# Swapping residues in a nanobody against a bacterial ABM domain-containing protein

The target is a bacterial ABM domain-containing protein: MFLVKRICKTKRENLWEVASLLNKICGEYEDKGRSEATIYISGFSTPAKEYSVTAEWKQESLKPLEFKDVPSQIKSKLSSKLMSMIDFYEIEFHEIVTGEKLAQRNL

The starting nanobody, numbered sequentially along its chain: QVQLVESGGGSVQAGGSLRLSCAASGSNIRSFAMGWYRQAPGKQRELVAAIYPVGYTKYADFVKGRFTISRDNAKNTVYLQMNSLKPEDTAVYYCKAAMDFDGNLEGGDSYWGQGTQVTVSS

Structure prediction before any mutation:
Amino acid sequence: MFLVKRICKTKRENLWEVASLLNKICGEYEDKGRSEATIYISGFSTPAKEYSVTAEWKQESLKPLEFKDVPSQIKSKLSSKLMSMIDFYEIEFHEIVTGEKLAQRNL
Amino acid sequence: QVQLVESGGGSVQAGGSLRLSCAASGSNIRSFAMGWYRQAPGKQRELVAAIYPVGYTKYADFVKGRFTISRDNAKNTVYLQMNSLKPEDTAVYYCKAAMDFDGNLEGGDSYWGQGTQVTVSS
Repeated sequence: MFLVKRICKTKRENLWEVASLLNKICGEYEDKGRSEATIYISGFSTPAKEYSVTAEWKQESLKPLEFKDVPSQIKSKLSSKLMSMIDFYEIEFHEIVTGEKLAQRNL
Repeated sequence: QVQLVESGGGSVQAGGSLRLSCAASGSNIRSFAMGWYRQAPGKQRELVAAIYPVGYTKYADFVKGRFTISRDNAKNTVYLQMNSLKPEDTAVYYCKAAMDFDGNLEGGDSYWGQGTQVTVSS
């Protein structure tokens, strides 16, 4: 089980519009079977060095999923708008620590 | 935002090798799905190879183990090592960067390089 974070760094004035775009993009993937994403804003109401919007979700595997049924026009329009509003893009992968994984390693 | 510059193309005889490079600037490619595409005259652009943020790779069937995609995150560069080249490999080769890491290189917004010519003679 892995936690995936899609991180968008942007200017303060763009934070909520970027969050709205990420929410729409995540909804399209969730309609095709991806786990529900949680979306966070950092720096607007919280202390932070940079302004960012993060979408995070869980998945069983790191292998890419191919969503052949999702219309490319929809993803292209939303992704183009998102990319025009952000300064930097990152994706992070985290392995979720569980009691089972610790026990398997005698911890 | 992201700019991609291909290099390493040229002319070789059949059976030869070339190494293509795609230097990126404006963002770190480690977070992008990166791909090599090719377009021969009169044909549609087609995927050759892809590499995803976690290092998973995908190859078109026509590659048949002859090409290898790799990434050097420290140099912000993607490579295509092309071995056992055939005249059929003659094309313009393009580098692509896409934010859609879920294997949907064609469905998301993306950045393209201007291409590098590869010519393989008999």

All structures and binding changes here are a computer model's predictions, not measurements.

## Aspartate 102 to glycine and asparagine 104 to glycine

These CDR3 swaps give a better predicted binder, which becomes the current lead. Asp102 had a salt bridge to the target's Arg34; glycine gives that up and hydrogen-bonds to the backbone of target Phe67. Position 104 stays peripheral. The nanobody repositions, its Phe101 moving toward the target's Leu22, Ile25 and Leu82. Added flexibility may allow this, though neither swap can be credited alone.

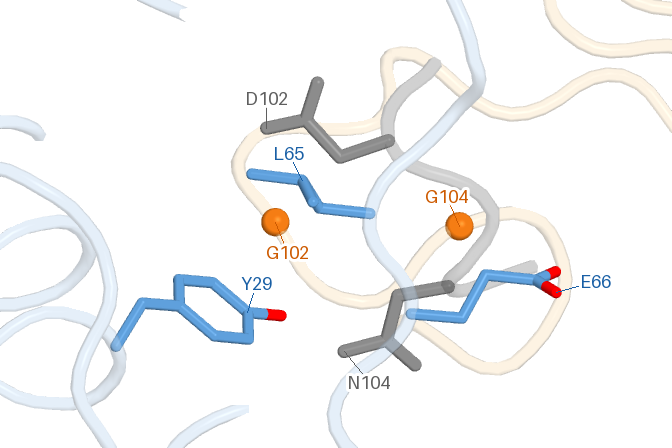
Aspartate 102 and asparagine 104 to glycine near target Tyr29, Leu65 and Glu66, with old side chains gray, new ones orange and the target blue. In every panel, a dashed line is a polar contact in that particular model; the text follows the consensus of the predictions, so the two can differ.

## Glycine 102 to lysine and aspartate 109 to asparagine

Predicted binding is sharply reduced. In CDR3, Lys102 loses the backbone bond to target Phe67 and brings a positive charge beside target Arg34, a likely source of repulsion. Asn109 settles against the target's Ser79.

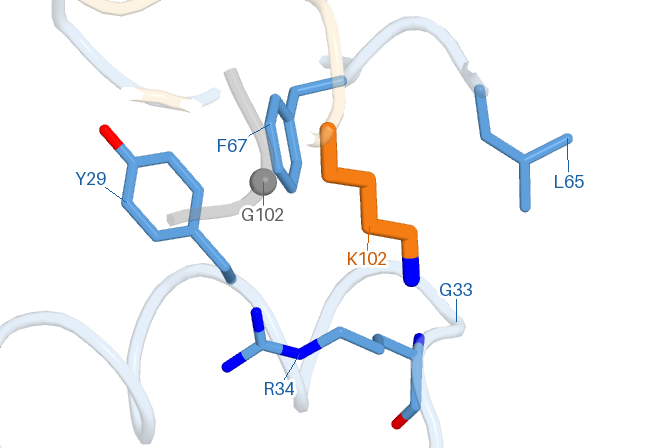
Glycine 102 to lysine, with target Tyr29, Arg34 and Phe67.

## Serine 27 to glycine, serine 31 to arginine, methionine 99 to lysine and glycine 108 to serine

This candidate is a far poorer predicted binder, and the model cannot place it reliably. In the current lead, Ser31 in CDR1 hydrogen-bonds to the backbone of target Ile91, while Met99 in CDR3 lies against target Met83, Ile86 and Tyr89. A charged lysine plausibly suits that greasy patch badly. The other swapped positions were marginal.

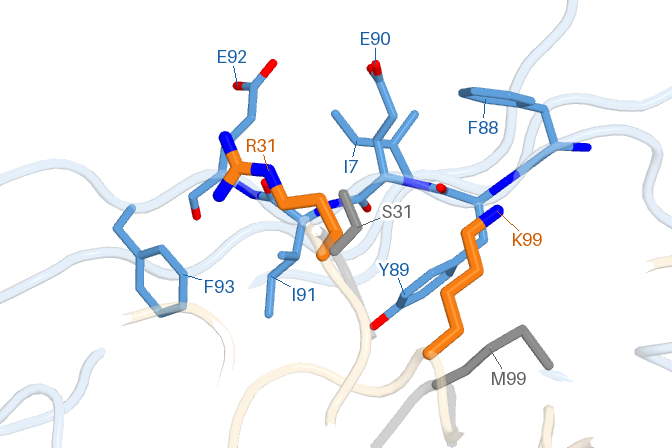
Methionine 99 to lysine and serine 31 to arginine, overlaid on the earlier pose beside target Phe88 to Phe93.

## Glycine 103 to tryptophan and glycine 107 to tyrosine

The pair is predicted to be deleterious. Both CDR3 rings find partners: Trp103 meets the target's Pro64 and Leu65, and Tyr107 its Phe67, Val70 and Lys75. But Gly103's backbone bond to target Tyr29 goes, as does the contact of binder Phe101 with target Leu22, so the bulk may unsettle the loop.

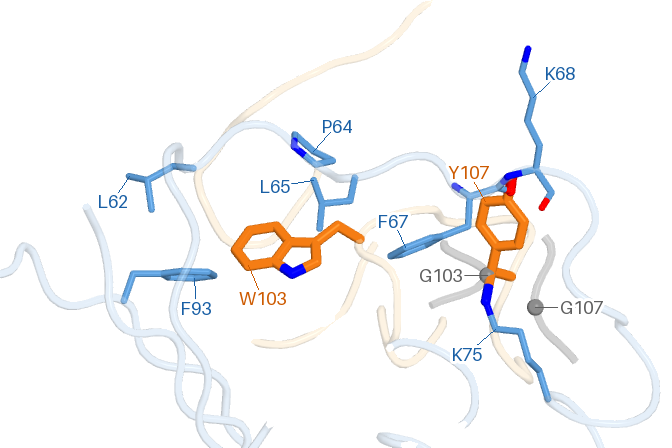
Glycine 103 to tryptophan and glycine 107 to tyrosine, with target Pro64, Leu65, Phe67 and Lys75.

## Serine 31 to isoleucine and glycine 108 to proline

A much weaker binder is expected, with no dependable docked structure. Isoleucine puts a branched side chain where Ser31 met the target's Tyr89 to Ile91 strand, and proline restricts the CDR3 backbone near target Ser79. Either could be responsible.

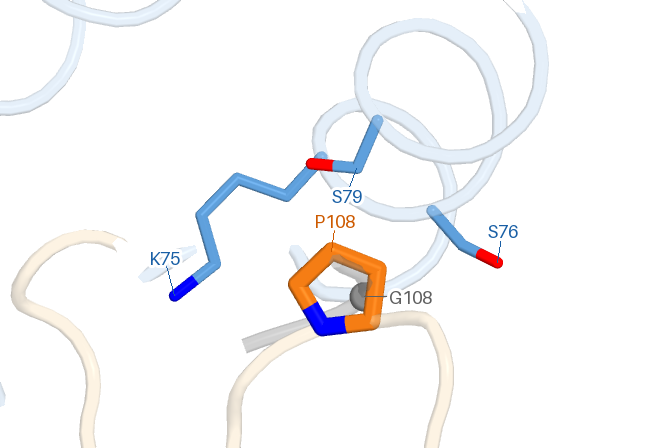
Glycine 108 to proline, with target Lys75, Ser76 and Ser79.

## Glycine 26 to histidine, phenylalanine 101 to valine, glycine 103 to glutamine and leucine 105 to histidine

Predicted binding is greatly reduced. Phe101 reached the target's Leu22, Ile25, Leu82 and Tyr89, whereas the smaller valine finds only its Ile91. Gln103 rests against target Tyr29 and Phe67, and neither histidine makes a lasting contact. Lost hydrophobic burial is a reasonable suspect.

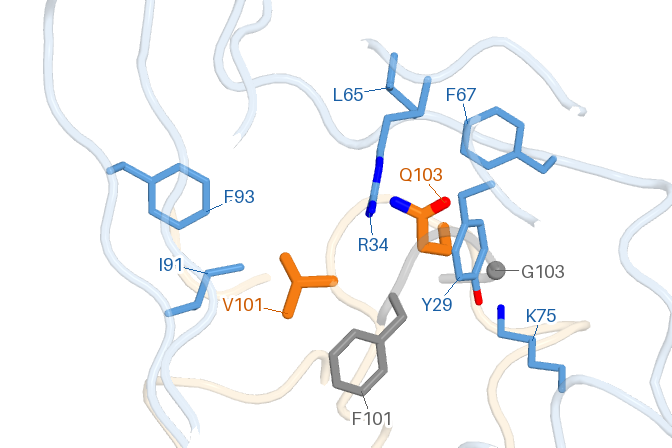
Phenylalanine 101 to valine and glycine 103 to glutamine, with target Tyr29, Phe67 and Ile91.

## Asparagine 28 to glycine, serine 31 to asparagine, serine 110 to threonine and tyrosine 111 to leucine

Together these are predicted to be strongly deleterious. The nanobody reorients, with Gly28 still peripheral, Asn31 keeping the bond to target Ile91 and Thr110 gaining one to target Ser79. Leu111, however, loses the tyrosine's contact with target Met83, which may be part of the cost.

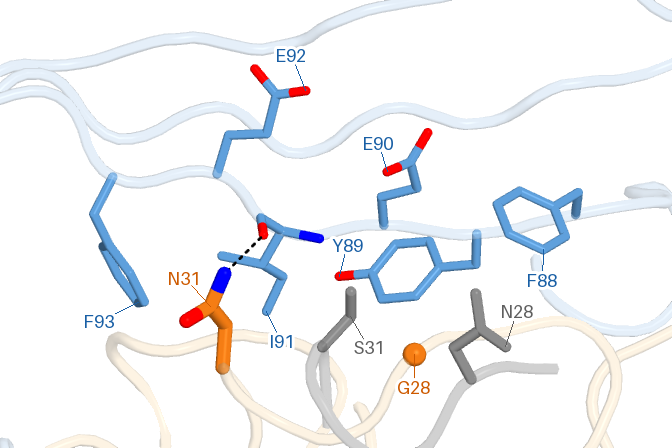
Serine 31 to asparagine and asparagine 28 to glycine, along target Phe88 to Phe93.

## Valine 54 to tyrosine and aspartate 109 to glutamine

The result is a poorer predicted binder. In CDR2, Tyr54 keeps valine's contacts with target Leu62 and Phe93 and adds a hydrogen bond to the former's backbone; Gln109 engages target Ser79 and Ser80. Meanwhile the binder's Ser31 and Phe32 lose packing against target Ile91 and Tyr89, perhaps outweighing those gains.

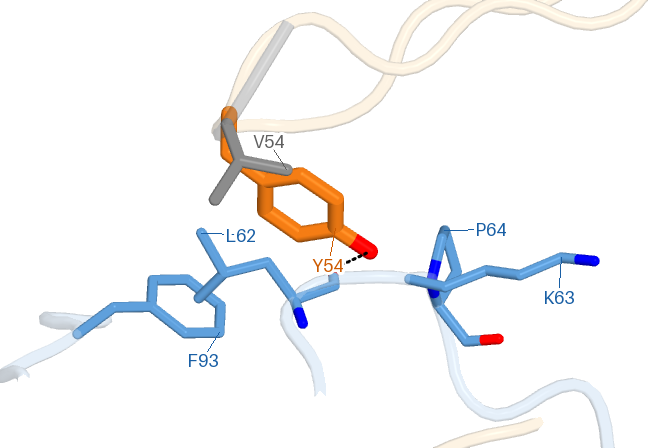
Valine 54 to tyrosine, with target Leu62, Pro64 and Phe93.

## Serine 31 to isoleucine and phenylalanine 101 to isoleucine

This candidate is expected to be a far weaker binder, and its placement is uncertain. Isoleucine keeps position 101 hydrophobic but lacks the ring that reached target Ile25 and Leu82. Ile31 also appeared in an earlier unplaceable candidate, so the cause is ambiguous.

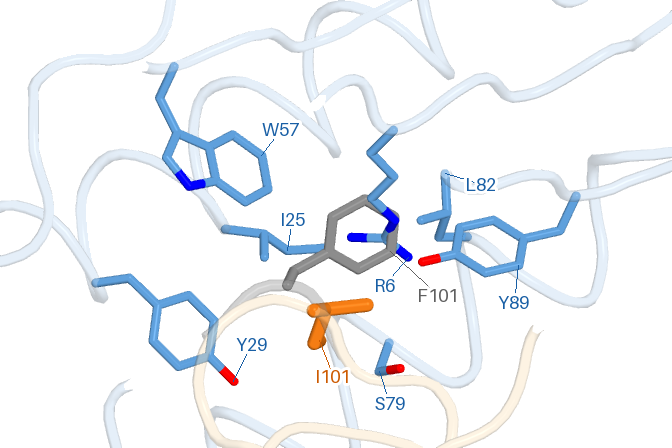
Phenylalanine 101 to isoleucine, with target Ile25, Leu82 and Tyr89.

## Serine 31 to tryptophan, phenylalanine 32 to lysine, tyrosine 52 to phenylalanine and glutamate 106 to leucine

Predicted binding falls steeply, and no convincing complex emerges. Trp31 may crowd the target's strand, Lys32 replaces a ring that lay against target Tyr89, and Phe52 lacks the hydroxyl for bonding to target Glu66. Glu106 only grazed the target.

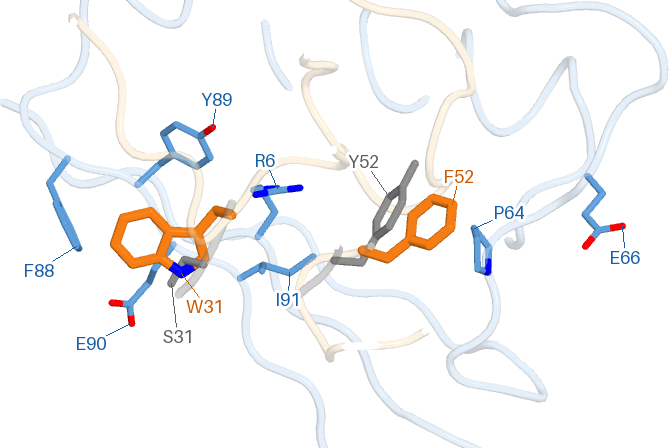
Serine 31 to tryptophan and tyrosine 52 to phenylalanine, with target Glu66, Tyr89 and Ile91.

## Glycine 26 to histidine, methionine 99 to aspartate, glycine 102 to valine and glycine 103 to phenylalanine

These swaps make a much poorer predicted binder, again without a trustworthy structure. Asp99 would bring charge to the hydrophobic patch around target Met83, and larger residues at 102 and 103 might disturb backbone bonds to target Phe67 and Tyr29.

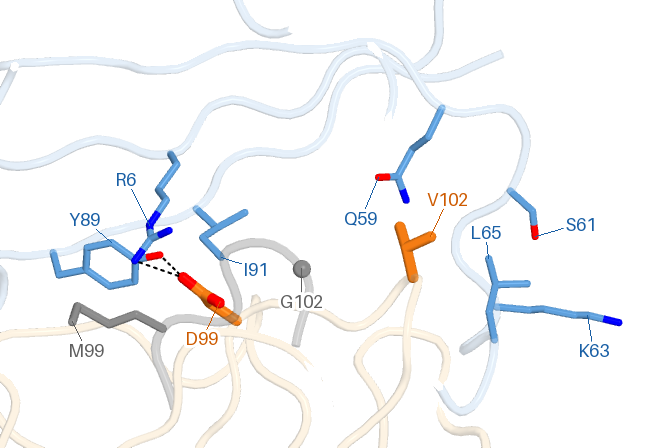
Methionine 99 to aspartate and glycine 102 to valine, with target Arg6, Leu65 and Tyr89.

## Asparagine 28 to methionine and phenylalanine 101 to serine

The combination is predicted to be highly deleterious. Met28 gains contact with target Phe88, but Ser101 surrenders the ring's hydrophobic contacts and merely brushes target Arg34. With the valine and isoleucine candidates, this suggests that position 101 needs its ring.

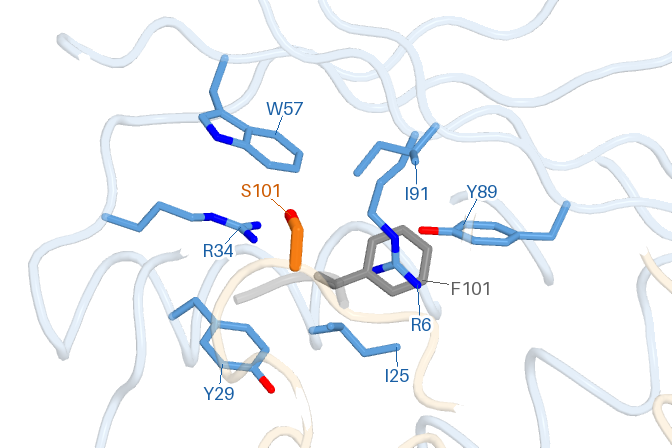
Phenylalanine 101 to serine, with target Ile25, Arg34 and Tyr89.

## Serine 31 to alanine, tyrosine 52 to asparagine, valine 54 to phenylalanine and methionine 99 to alanine

A far weaker binder is expected, and the model finds no credible placement. Alanine is too short to reproduce Met99's reach to target Met83 and Ile86, while the CDR2 swaps alter the side chains facing target Leu62 and Pro64.

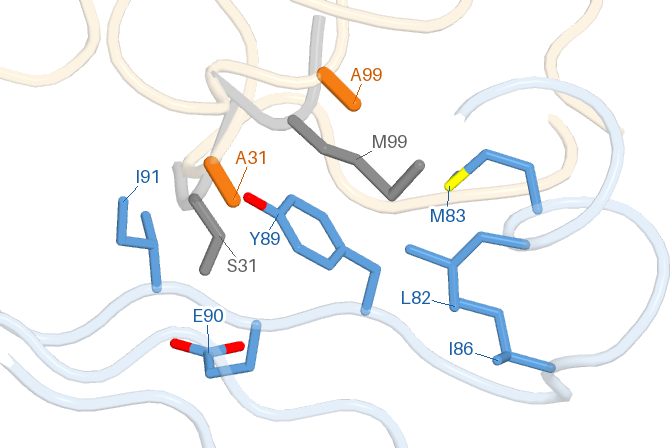
Serine 31 and methionine 99 to alanine, with target Met83, Ile86 and Tyr89.

## Serine 31 to alanine and tyrosine 52 to asparagine

Even by themselves, these two leave predicted binding greatly reduced. Ala31 stays against the target's strand but loses the bond to its Ile91. Asn52 still touches target Pro64, trading the bond to target Glu66 for one to the backbone of target Leu62. The binder's Met99 also loses its bond to target Tyr89, so small changes seem to propagate.

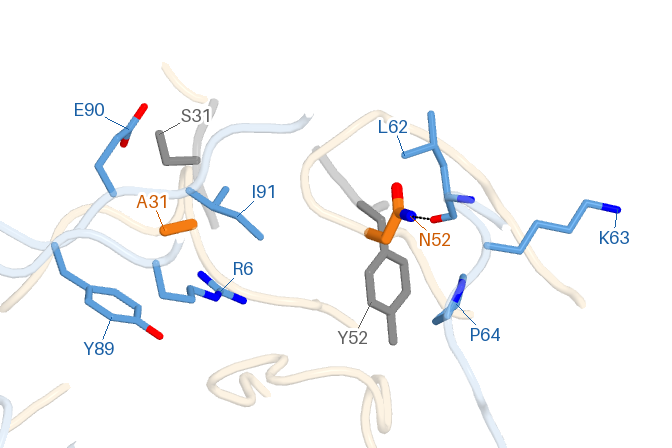
Serine 31 to alanine and tyrosine 52 to asparagine, with target Leu62, Pro64 and Ile91.

## Phenylalanine 32 to leucine and tyrosine 111 to aspartate

This is a far poorer predicted binder. Leu32 preserves contact with target Tyr89, but Asp111 lets go of target Met83. As with leucine at 111, losing the aromatic cover over that methionine may matter.

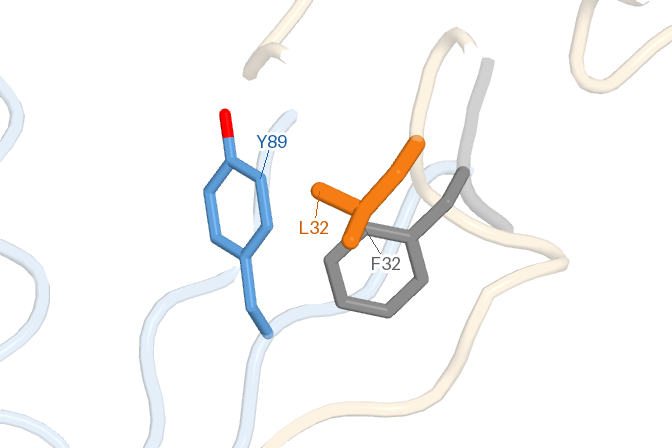
Phenylalanine 32 to leucine, with target Tyr89.

## Asparagine 28 to aspartate, serine 31 to glycine, glycine 102 to aspartate and leucine 105 to isoleucine

Predicted binding is improved, and this candidate becomes the current lead. The nanobody resettles, with Gly26 and Asp28 in CDR1 hydrogen-bonding to the backbone of target Tyr89, although Asp28 sits near the like-charged target Glu90. Gly31 keeps only a light touch, and Ile105 has no persistent partner.

The restored Asp102 regains its salt bridge to target Arg34 and hydrogen-bonds to target Trp57, Gln59 and the Leu65 to Phe67 backbone. Since an earlier improvement removed this aspartate, its value probably depends on the surrounding residues and pose.

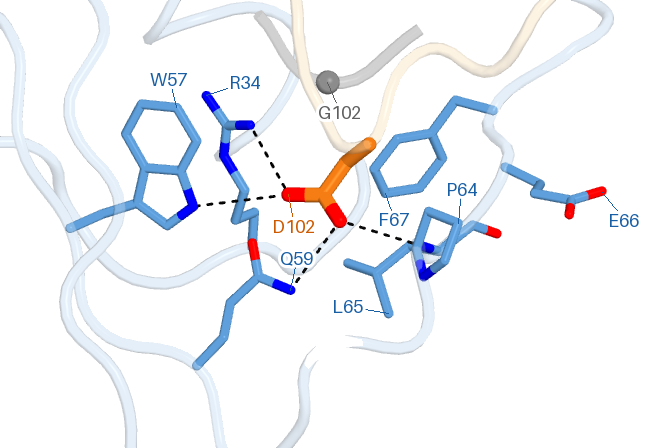
Glycine 102 to aspartate, with target Arg34, Trp57, Gln59 and Phe67.

## Tyrosine 52 to arginine, aspartate 100 to alanine, glycine 103 to alanine and tyrosine 111 to phenylalanine

These swaps are predicted to be strongly deleterious, leaving the binding mode unresolved. Ala100 cannot form Asp100's salt bridges to target Arg6 and Arg34, a plausible cause. Arg52 also replaces the ring against target Pro64, while the other swaps are chemically milder.

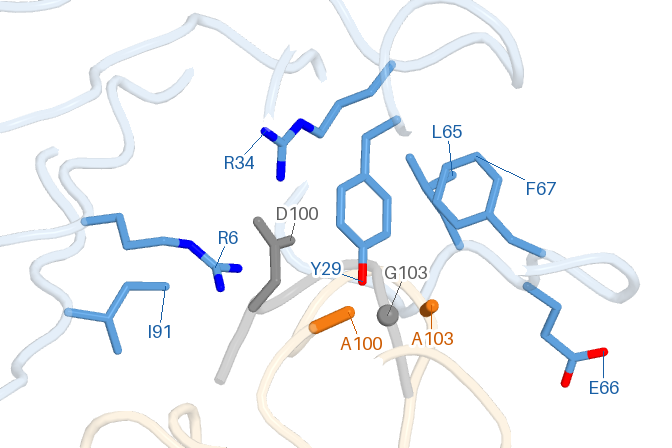
Aspartate 100 and glycine 103 to alanine, with target Arg6, Tyr29 and Arg34.

## What this target wants from a binder

The best design carries Asp28, Gly31, Gly104 and Ile105, with Asp102 as at the start. It is a far better predicted binder than the starting nanobody, though its modelled interface is only moderately certain.

Its sequence: QVQLVESGGGSVQAGGSLRLSCAASGSDIRGFAMGWYRQAPGKQRELVAAIYPVGYTKYADFVKGRFTISRDNAKNTVYLQMNSLKPEDTAVYYCKAAMDFDGGIEGGDSYWGQGTQVTVSS

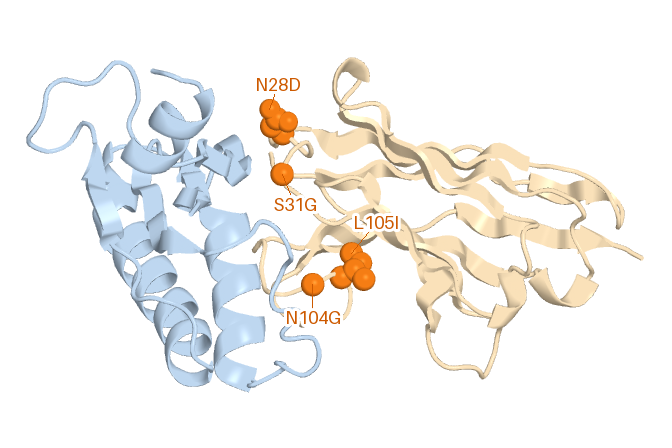
The final complex, with the target pale blue, the binder pale orange and side chains that differ from the start as orange spheres.

The predictions favor an acidic CDR3, with Asp100, Asp102 and Asp109 pairing with the target's Arg6 and Arg34. They also favor hydrophobic side chains: Met99 and Tyr111 against target Met83, and a ring at 101, which in this pose meets target Leu62, Pro64 and Phe93. CDR1 contributes backbone bonds to target Tyr89, with Phe32 alongside, while Tyr52 and Val54 in CDR2 cover target Pro64 and Leu62.

Because swaps always came in groups, the warnings are inferences. The predictions argue against positive charge near target Arg34, charge at binder position 99, bulk at 31 or 103, and loss of the rings at 52, 101 or 111.